# Interface substitutions in a minibinder against a putative N-(deoxy)ribosyltransferase-like protein

The target was a putative N-(deoxy)ribosyltransferase-like protein from Pseudomonadota, or possibly one domain of it. Its binding site was largely helical, with exposed aromatic and aliphatic side chains lying among polar and basic ones.

Target sequence: MKRIYVAGPMSGLPELNYPAFNAKTAELRAAGHHVENPAENDPPKCESWLGYMRLSVAQIATCDAIYLLPGWSKSKGACIEHQLAVGLGLEVITAQIQEYEASHG

Starting minibinder, 92 residues: SPNEARLARLQKKLARLNGKAQPYLDRLMAIVAENKEVVAAGGEGAEERAAELEKEFMETADKFHEVQQPVFKTDDKITKTEFKIAAERAAQ

Folding the sequences together gives this model.
């Protein structure tokens, strides 16, 4: 069991890409993991990008791993979250790594 | 092996690229910390300072994203090279 933060692109996508966040969260929870899903966060009081980032920083600090959704490297927010997670020593998980392990496991 | 030598070169490149990107990340985290203090304290000038911090955060995040692109390309190559090394070892 791991504590996993889900990161990925939101801005400019249909429904802020919440379906992708929620689908991956459901999968990870069904596998027995604790998941911090930013799509489930209440908006910060000021609803600014910096306000959302403060919430993300706090959530990541409690996790053991970060799961990077497809397209994350084109998202400025996900890139910041990724590097924060690396600096904190979190395990980095991507769809490519997950697929490789499933195929060669 | 050739793949192990390639991995070592890529890891050195990644370290150099991260060193170039690190000052931007440091400033972004400093802005997050100051924003938290400004919002909690409130008072005269807090809204103006928060707006300044928001603007600087967005500008710094843009620059960080730009310098991060070669980091991501290098990370991708590292991951693929690690898979090749794992496959080589499993065949032995």
């Amino acid at each position: 069991m791991k504590r996993i933060y889900v990161a990925g692109p939101m801005s400019g996508l249909p429904e802020l890409n919440y379906p992708a966040f929620n689908a991956k969260t459901a999968e990870l929870r069904a596998a027995g993991h604790h998941v911090e899903n930013p799509a489930e966060n209440d908006p910060p009081k000021c609803e600014s990008w910096l306000g959302y980032m403060r919430l993300s920083v706090a959530q990541i600090a409690t996790c053991d791993a970060i799961y990077l959704l497809p397209g994350w490297s084109k998202s400025k927010g996900a890139c910041i979250e990724h590097q924060l997670a690396v600096g904190l020593g979190l395990e980095v998980i991507t769809a490519q790594i997950q697929e490789y392990e499933a195929s060669h496991g | 092996s050739p793949n192990e030598a390639r991995l070592a070169r890529l890891q050195k490149k990644l370290a150099r690229l991260n060193g170039k990107a690190q000052p931007y990340l440091d400033r972004l985290m400093a802005i997050v910390a100051e924003n938290k203090e400004v919002v909690a304290a409130g008072g005269e000038g807090a809204e103006e300072r928060a707006a300044e911090l928001e603007k600087e955060f967005m500008e710094t995040a843009d620059k960080f994203h730009e310098v991060q692109q070669p980091v991501f390309k290098t990370d991708d190559k590292i991951t693929k090279t690690e898979f090749k090394i794992a496959a080589e070892r499993a065949a032995q």

At the outset, two binder helices lay across the site. Helix 1 met target L50, R54, V57, I80, Q83 and L84, while helix 2 ran from target S48 and W49 past K76 and C79 to W72 and Y100. All structures and outcomes were computed, so the effects on binding, however plausible, remain unmeasured predictions. Each design was made from the best one so far, the incumbent, and compared with it.

## Q68Y

Binder Q68, on helix 2, rested against target Q83. Its substitution by tyrosine left a stronger predicted binder, and this design became the incumbent.

Y68 lay against target C79, H82 and Q83 and formed hydrogen bonds to H82 and Q83. Binder F64 also gained contact with target C79, while binder F72 lost it and binder E54 lost its hydrogen bond to the target W49 backbone. Tyrosine probably suited this partly polar patch because it combines a broad ring with a hydrogen-bonding hydroxyl.

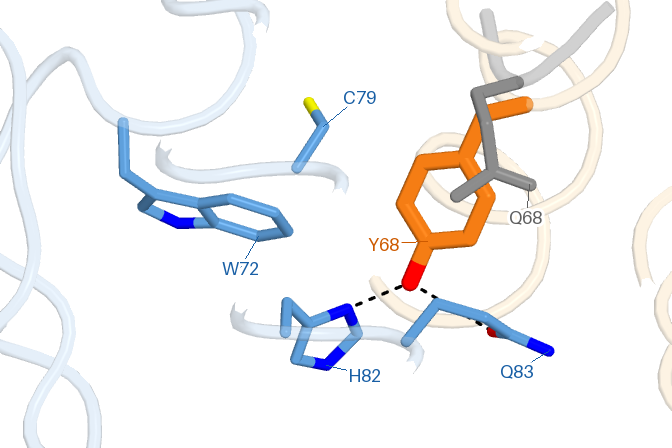
Q68Y is shown with the old side chain in gray, the new one in orange, and target W72, C79, H82 and Q83 in blue. In every panel, a dashed line is a polar contact in that particular model; the text counts only contacts that most of the models share.

## M58Q

Binder M58, on helix 2, contacted target W49. With M58Q, predicted binding stayed about level, and methionine was retained.

Q58 met the same tryptophan, and binder F57 gained contact with target I80. Glutamine resembles methionine in length and apparently covered the indole ring comparably well despite its polar tip.

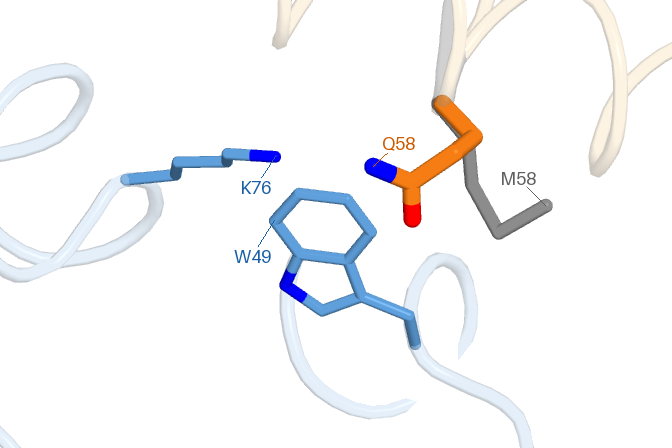
M58Q is shown beside target W49 and K76.

## V32Q + H65I

Binder V32, on helix 1, touched target R54, and binder H65, on helix 2, lay against target K74 and K76. The doubly substituted design was expected to bind far less tightly and was set aside.

Neither new side chain could be placed reliably, so the contacts offered no explanation, and the loss could not be assigned to either substitution.

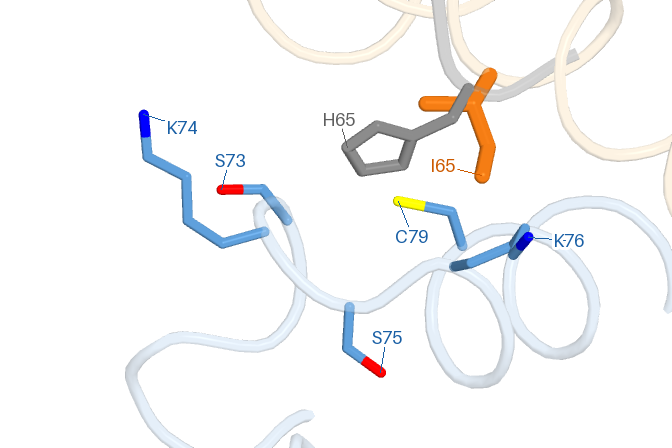
H65I is shown with target S73, K74, S75, K76 and C79.

## N18T + E54W

Binder N18, on helix 1, only grazed target Q83, whereas binder E54, on helix 2, formed a hydrogen bond to target S48. Together, the substitutions left a much weaker predicted binder, and the incumbent stood.

The positions of T18 and W54 were uncertain. A bulky indole may have been hard to accommodate beside the target's S48 loop, but its effect was not separated from that of N18T.

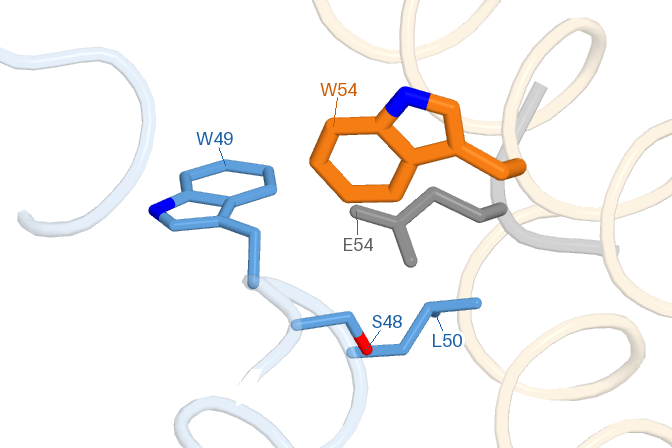
E54W is shown with target S48, W49 and L50.

## L25F + N35S

On binder helix 1, L25 contacted target Q83, and N35 lay against target L50 and R54, with a hydrogen bond to the arginine. Predicted binding went up with this pair, and both substitutions were carried forward.

F25 reached target L84 as well as Q83, while the shorter S35 preserved the L50 contact and the R54 hydrogen bond. Binder E54 regained its bond to the target W49 backbone, and binder F57 met target I80. In exchange, binder M29 lost target V57 and L84, and binder F83 lost target Q96. Wider coverage by the phenyl ring may have helped, although neither substitution was tested alone.

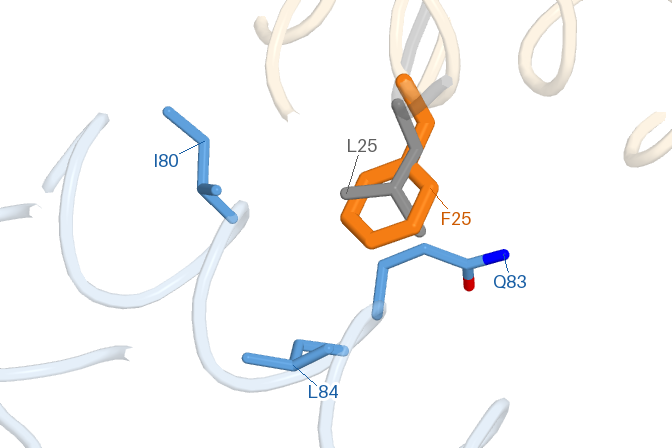
L25F is shown against target I80, Q83 and L84.

## F25H

Binder F25 spanned target Q83 and L84. With histidine in its place, the design was expected to bind about as tightly, so phenylalanine stayed.

H25 contacted target I80, Q83 and L84 and formed hydrogen bonds to the backbone of I80 and L84. Binder M29 recovered target V57 and L84, while binder F57 lost target I80. Either flat ring seemed to serve here, with the new hydrogen bonds perhaps only repaying the cost of removing histidine from water.

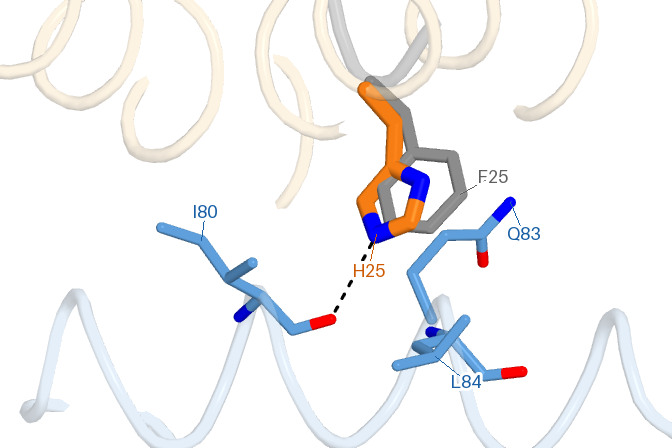
F25H is shown against target I80, Q83 and L84.

## A61Y

Binder A61, on helix 2, placed its methyl group against target W49. A61Y left a far weaker predicted binder and was not kept.

Y61 instead met target K76, G77 and I80, with a hydrogen bond to the G77 backbone. Helix 1 gained some contact, but binder E54 lost its bonds to the backbone of target W49 and L50, along with its packing against L50. The large ring probably did not fit the space occupied by alanine and disturbed the neighboring interface, at a cost that its own contacts could not offset.

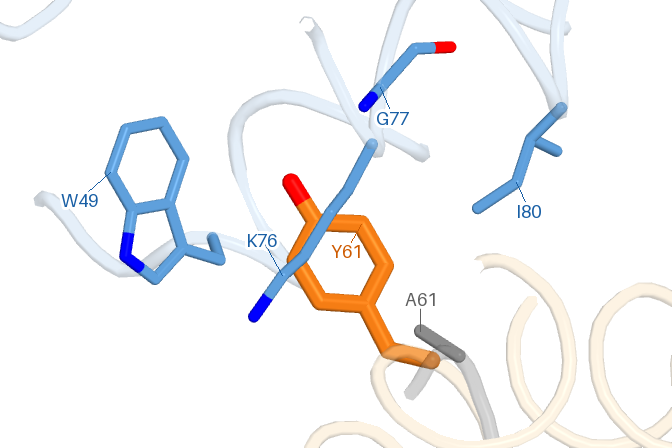
A61Y is shown among target W49, K76, G77 and I80.

## E54Y + A61Q

Binder E54 formed hydrogen bonds to target S48 and the backbone of W49 and L50, and also leaned on L50. Binder A61 touched target W49. With both replaced, predicted binding went down, and the incumbent was unchanged.

Y54 lay against target W49 without those hydrogen bonds, and binder I31 lost target L50. Q61, like the tyrosine before it, met target K76 and I80 instead of W49. Lost polar contacts, crowding at binder position 61, or both could have been responsible.

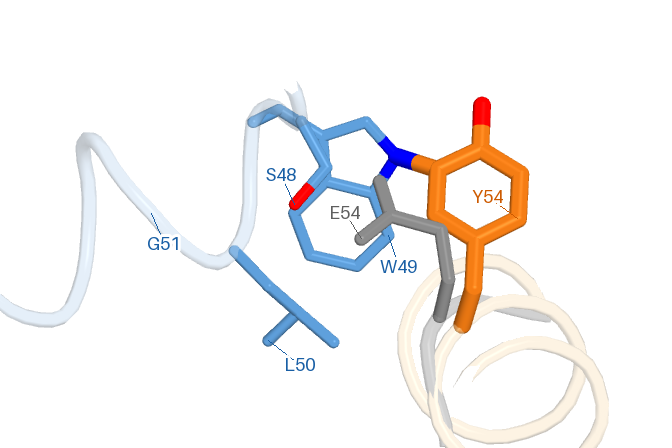
E54Y is shown with target S48, W49, L50 and G51.

## E54M + F72Q

Binder E54 bonded to the target's S48 to L50 segment, and binder F72, farther along helix 2, contacted target W72 and S73. This design was expected to bind much less tightly and was dropped.

M54 touched target W49 and L50 but made no hydrogen bonds, and binder F57 lost target I80. Q72 kept the same partners as phenylalanine. A carboxylate suits the exposed backbone amides at the start of a helix, which methionine cannot readily satisfy. That may have mattered, though a contribution from F72Q could not be excluded.

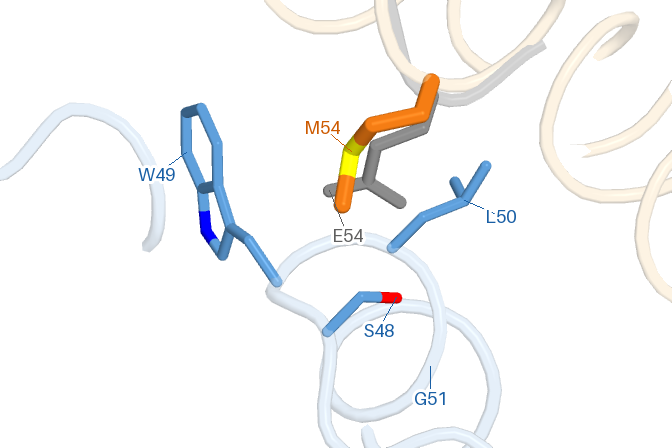
E54M is shown with target S48, W49, L50 and G51.

## K80N

Binder K80, on helix 2, made only glancing contact with target Q96. K80N left an about equally good predicted binder and was not adopted.

N80 had no persistent partner on the target, suggesting that this peripheral position contributed little.

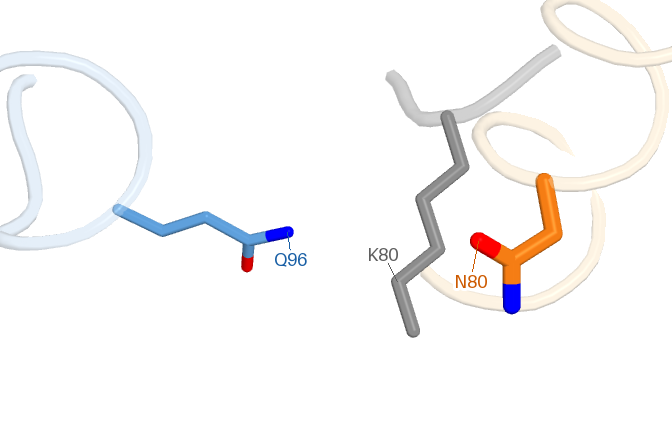
K80N is shown near target Q96.

## H65F + F83K

On binder helix 2, H65 lay against target K74 and K76, and F83 against target Y100. Predicted binding held roughly steady with this pair, and neither substitution was carried forward.

F65 extended its contacts to target S75 and C79, K83 made no lasting contact, and binder M29 regained target V57. A gain at one position may have canceled a loss at the other, or both substitutions may have been nearly neutral.

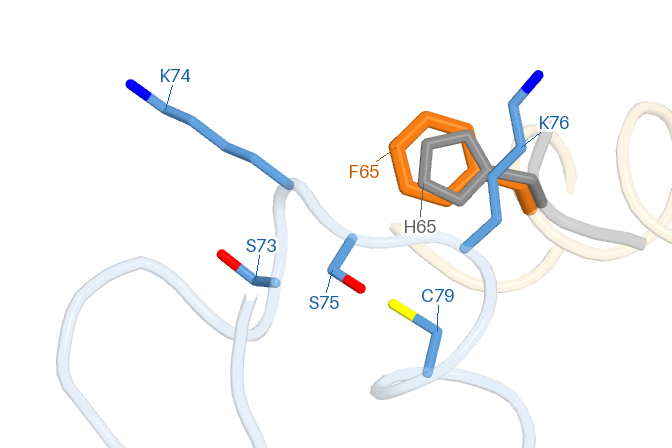
H65F is shown with target S73, K74, S75, K76 and C79.

## I31M + K80Q

Binder I31, on helix 1, rested on target L50, while binder K80 skimmed target Q96. The new design was expected to bind about as tightly as the incumbent, which remained in place.

M31 only brushed L50, and Q80 had no stable partner. Binder E54 now lay against target S48 and W49, losing its S48 hydrogen bond and its packing on L50. This edge of the interface apparently tolerated some rearrangement.

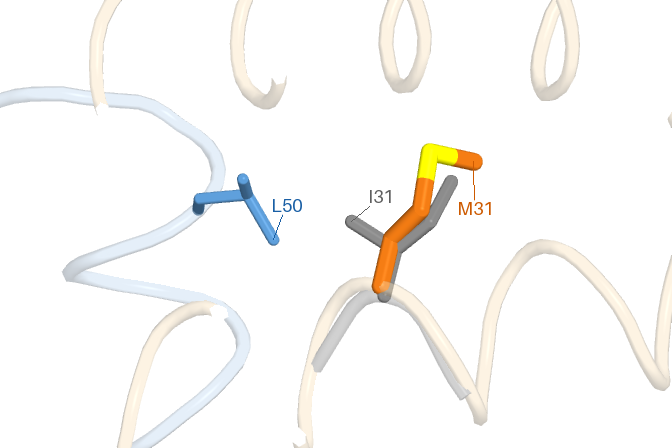
I31M is shown beside target L50.

## N18E

Binder N18 sat just within reach of target Q83. Substituting glutamate left a binder of similar predicted strength, and asparagine was retained.

E18 did not engage the target consistently, and binder F57 lost contact with target I80. The added charge probably lay too far out to matter.

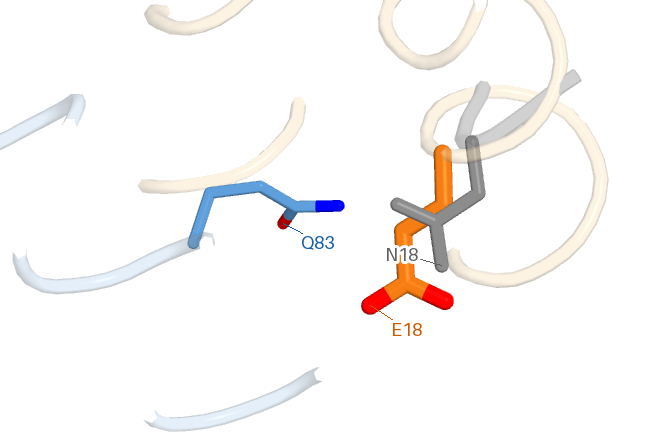
N18E is shown near target Q83.

## L53I + F64Y

On binder helix 2, L53 lightly touched target L50, and F64 lay across target C79, I80 and Q83. Predicted binding fell with these substitutions, and both were discarded.

I53 made fuller contact with L50, whereas Y64 kept I80 and Q83 but lost C79. The added hydroxyl found no hydrogen-bond partner on the target and may have been unfavorable in this largely nonpolar patch. However, β-branched isoleucine also suits a helix less well than leucine, and the two effects were not separated.

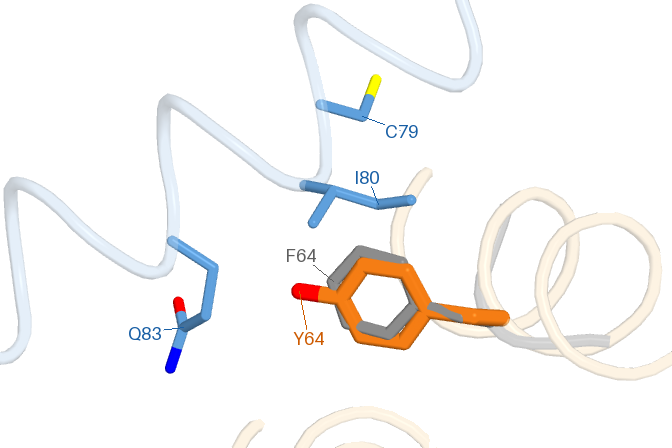
F64Y is shown against target C79, I80 and Q83.

## F72I + D75Q

On binder helix 2, F72 contacted target W72 and S73, and D75 grazed target H82. The substituted design was expected to bind more tightly and became the incumbent.

I72 kept the same partners, Q75 had no lasting target contact, and binder M29 regained target V57. These small changes did not clearly explain the gain. A better fit of isoleucine or the greater helix propensity of glutamine over aspartate could have contributed.

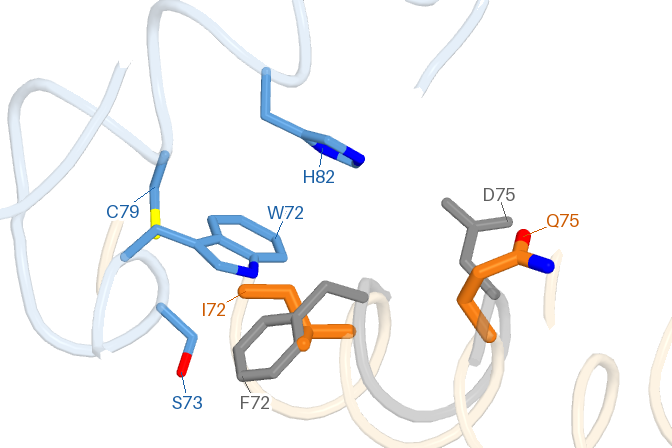
F72I + D75Q is shown with target W72, S73, C79 and H82.

## E54K + I72T

Binder E54 held its hydrogen bonds to target S48, W49 and L50, while binder I72 touched target W72 and S73. Replacing both left an about equally good predicted binder, and the incumbent was kept.

K54 lay against S48 without the hydrogen bonds, and T72 retained the contacts of isoleucine. The glutamate's bonds thus appeared dispensable, at least in this background. Binder position 54 may simply have preferred a flexible, charged side chain to an aromatic or hydrophobic one, though it was never varied alone.

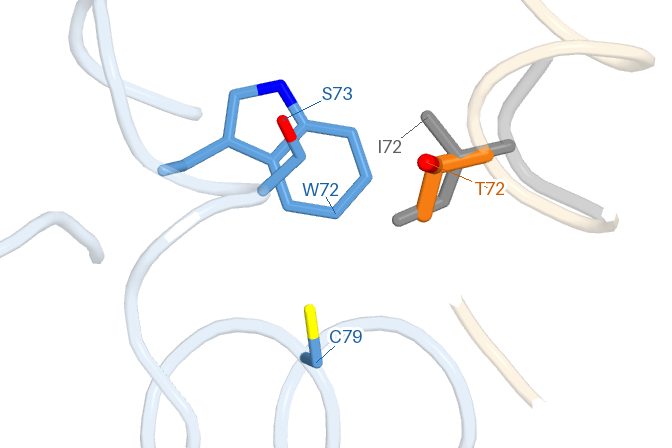
I72T is shown with target W72, S73 and C79.

## The final design

The best design overall carried Q68Y + L25F + N35S + F72I + D75Q. Its predicted binding was far better than that of the starting design, and its interface was modeled with confidence.

Final sequence: SPNEARLARLQKKLARLNGKAQPYFDRLMAIVAESKEVVAAGGEGAEERAAELEKEFMETADKFHEVYQPVIKTQDKITKTEFKIAAERAAQ

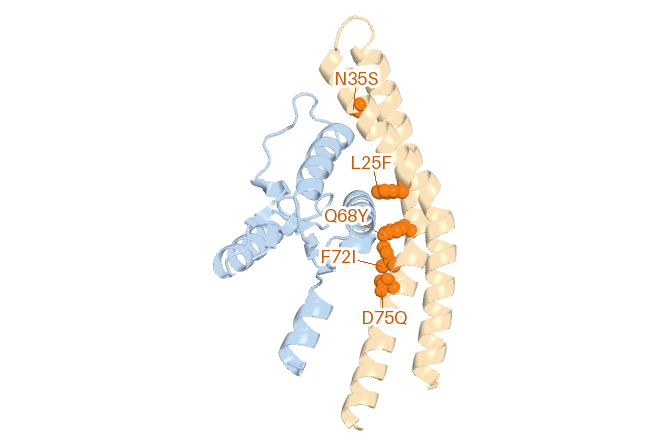
The final complex is shown with the target in pale blue, the binder in pale orange, and side chains that differ from the start as orange spheres.

## What the target wants from a binder

The predictions favored a nonpolar core over target W49, L50, M53 and I80, supplied by binder L28, F57, A61 and F64. Beside it, they favored tyrosine at binder position 68, packing and hydrogen bonding at target H82 and Q83. This was the only gain traced to a single substitution. A flat ring at binder position 25, either phenylalanine or histidine, suited target Q83 and L84, whereas binder position 72 needed no ring to meet target W72.

Polar contacts bordered the core in the favored design. Binder Q22 bonded to target Q83, binder S35 to target R54, binder E54 to the target's S48 to L50 segment, and binder Q69 to the target S73 backbone, while binder D62 formed a salt bridge with target K76. Binder positions 31, 58 and 80 tolerated the substitutions tried.

The clearest thing to avoid was bulk at binder position 61, where the predictions favored alanine. Less certainly, because the substitutions came in pairs, they disfavored aromatic or hydrophobic residues at binder position 54, as well as V32Q + H65I and L53I + F64Y.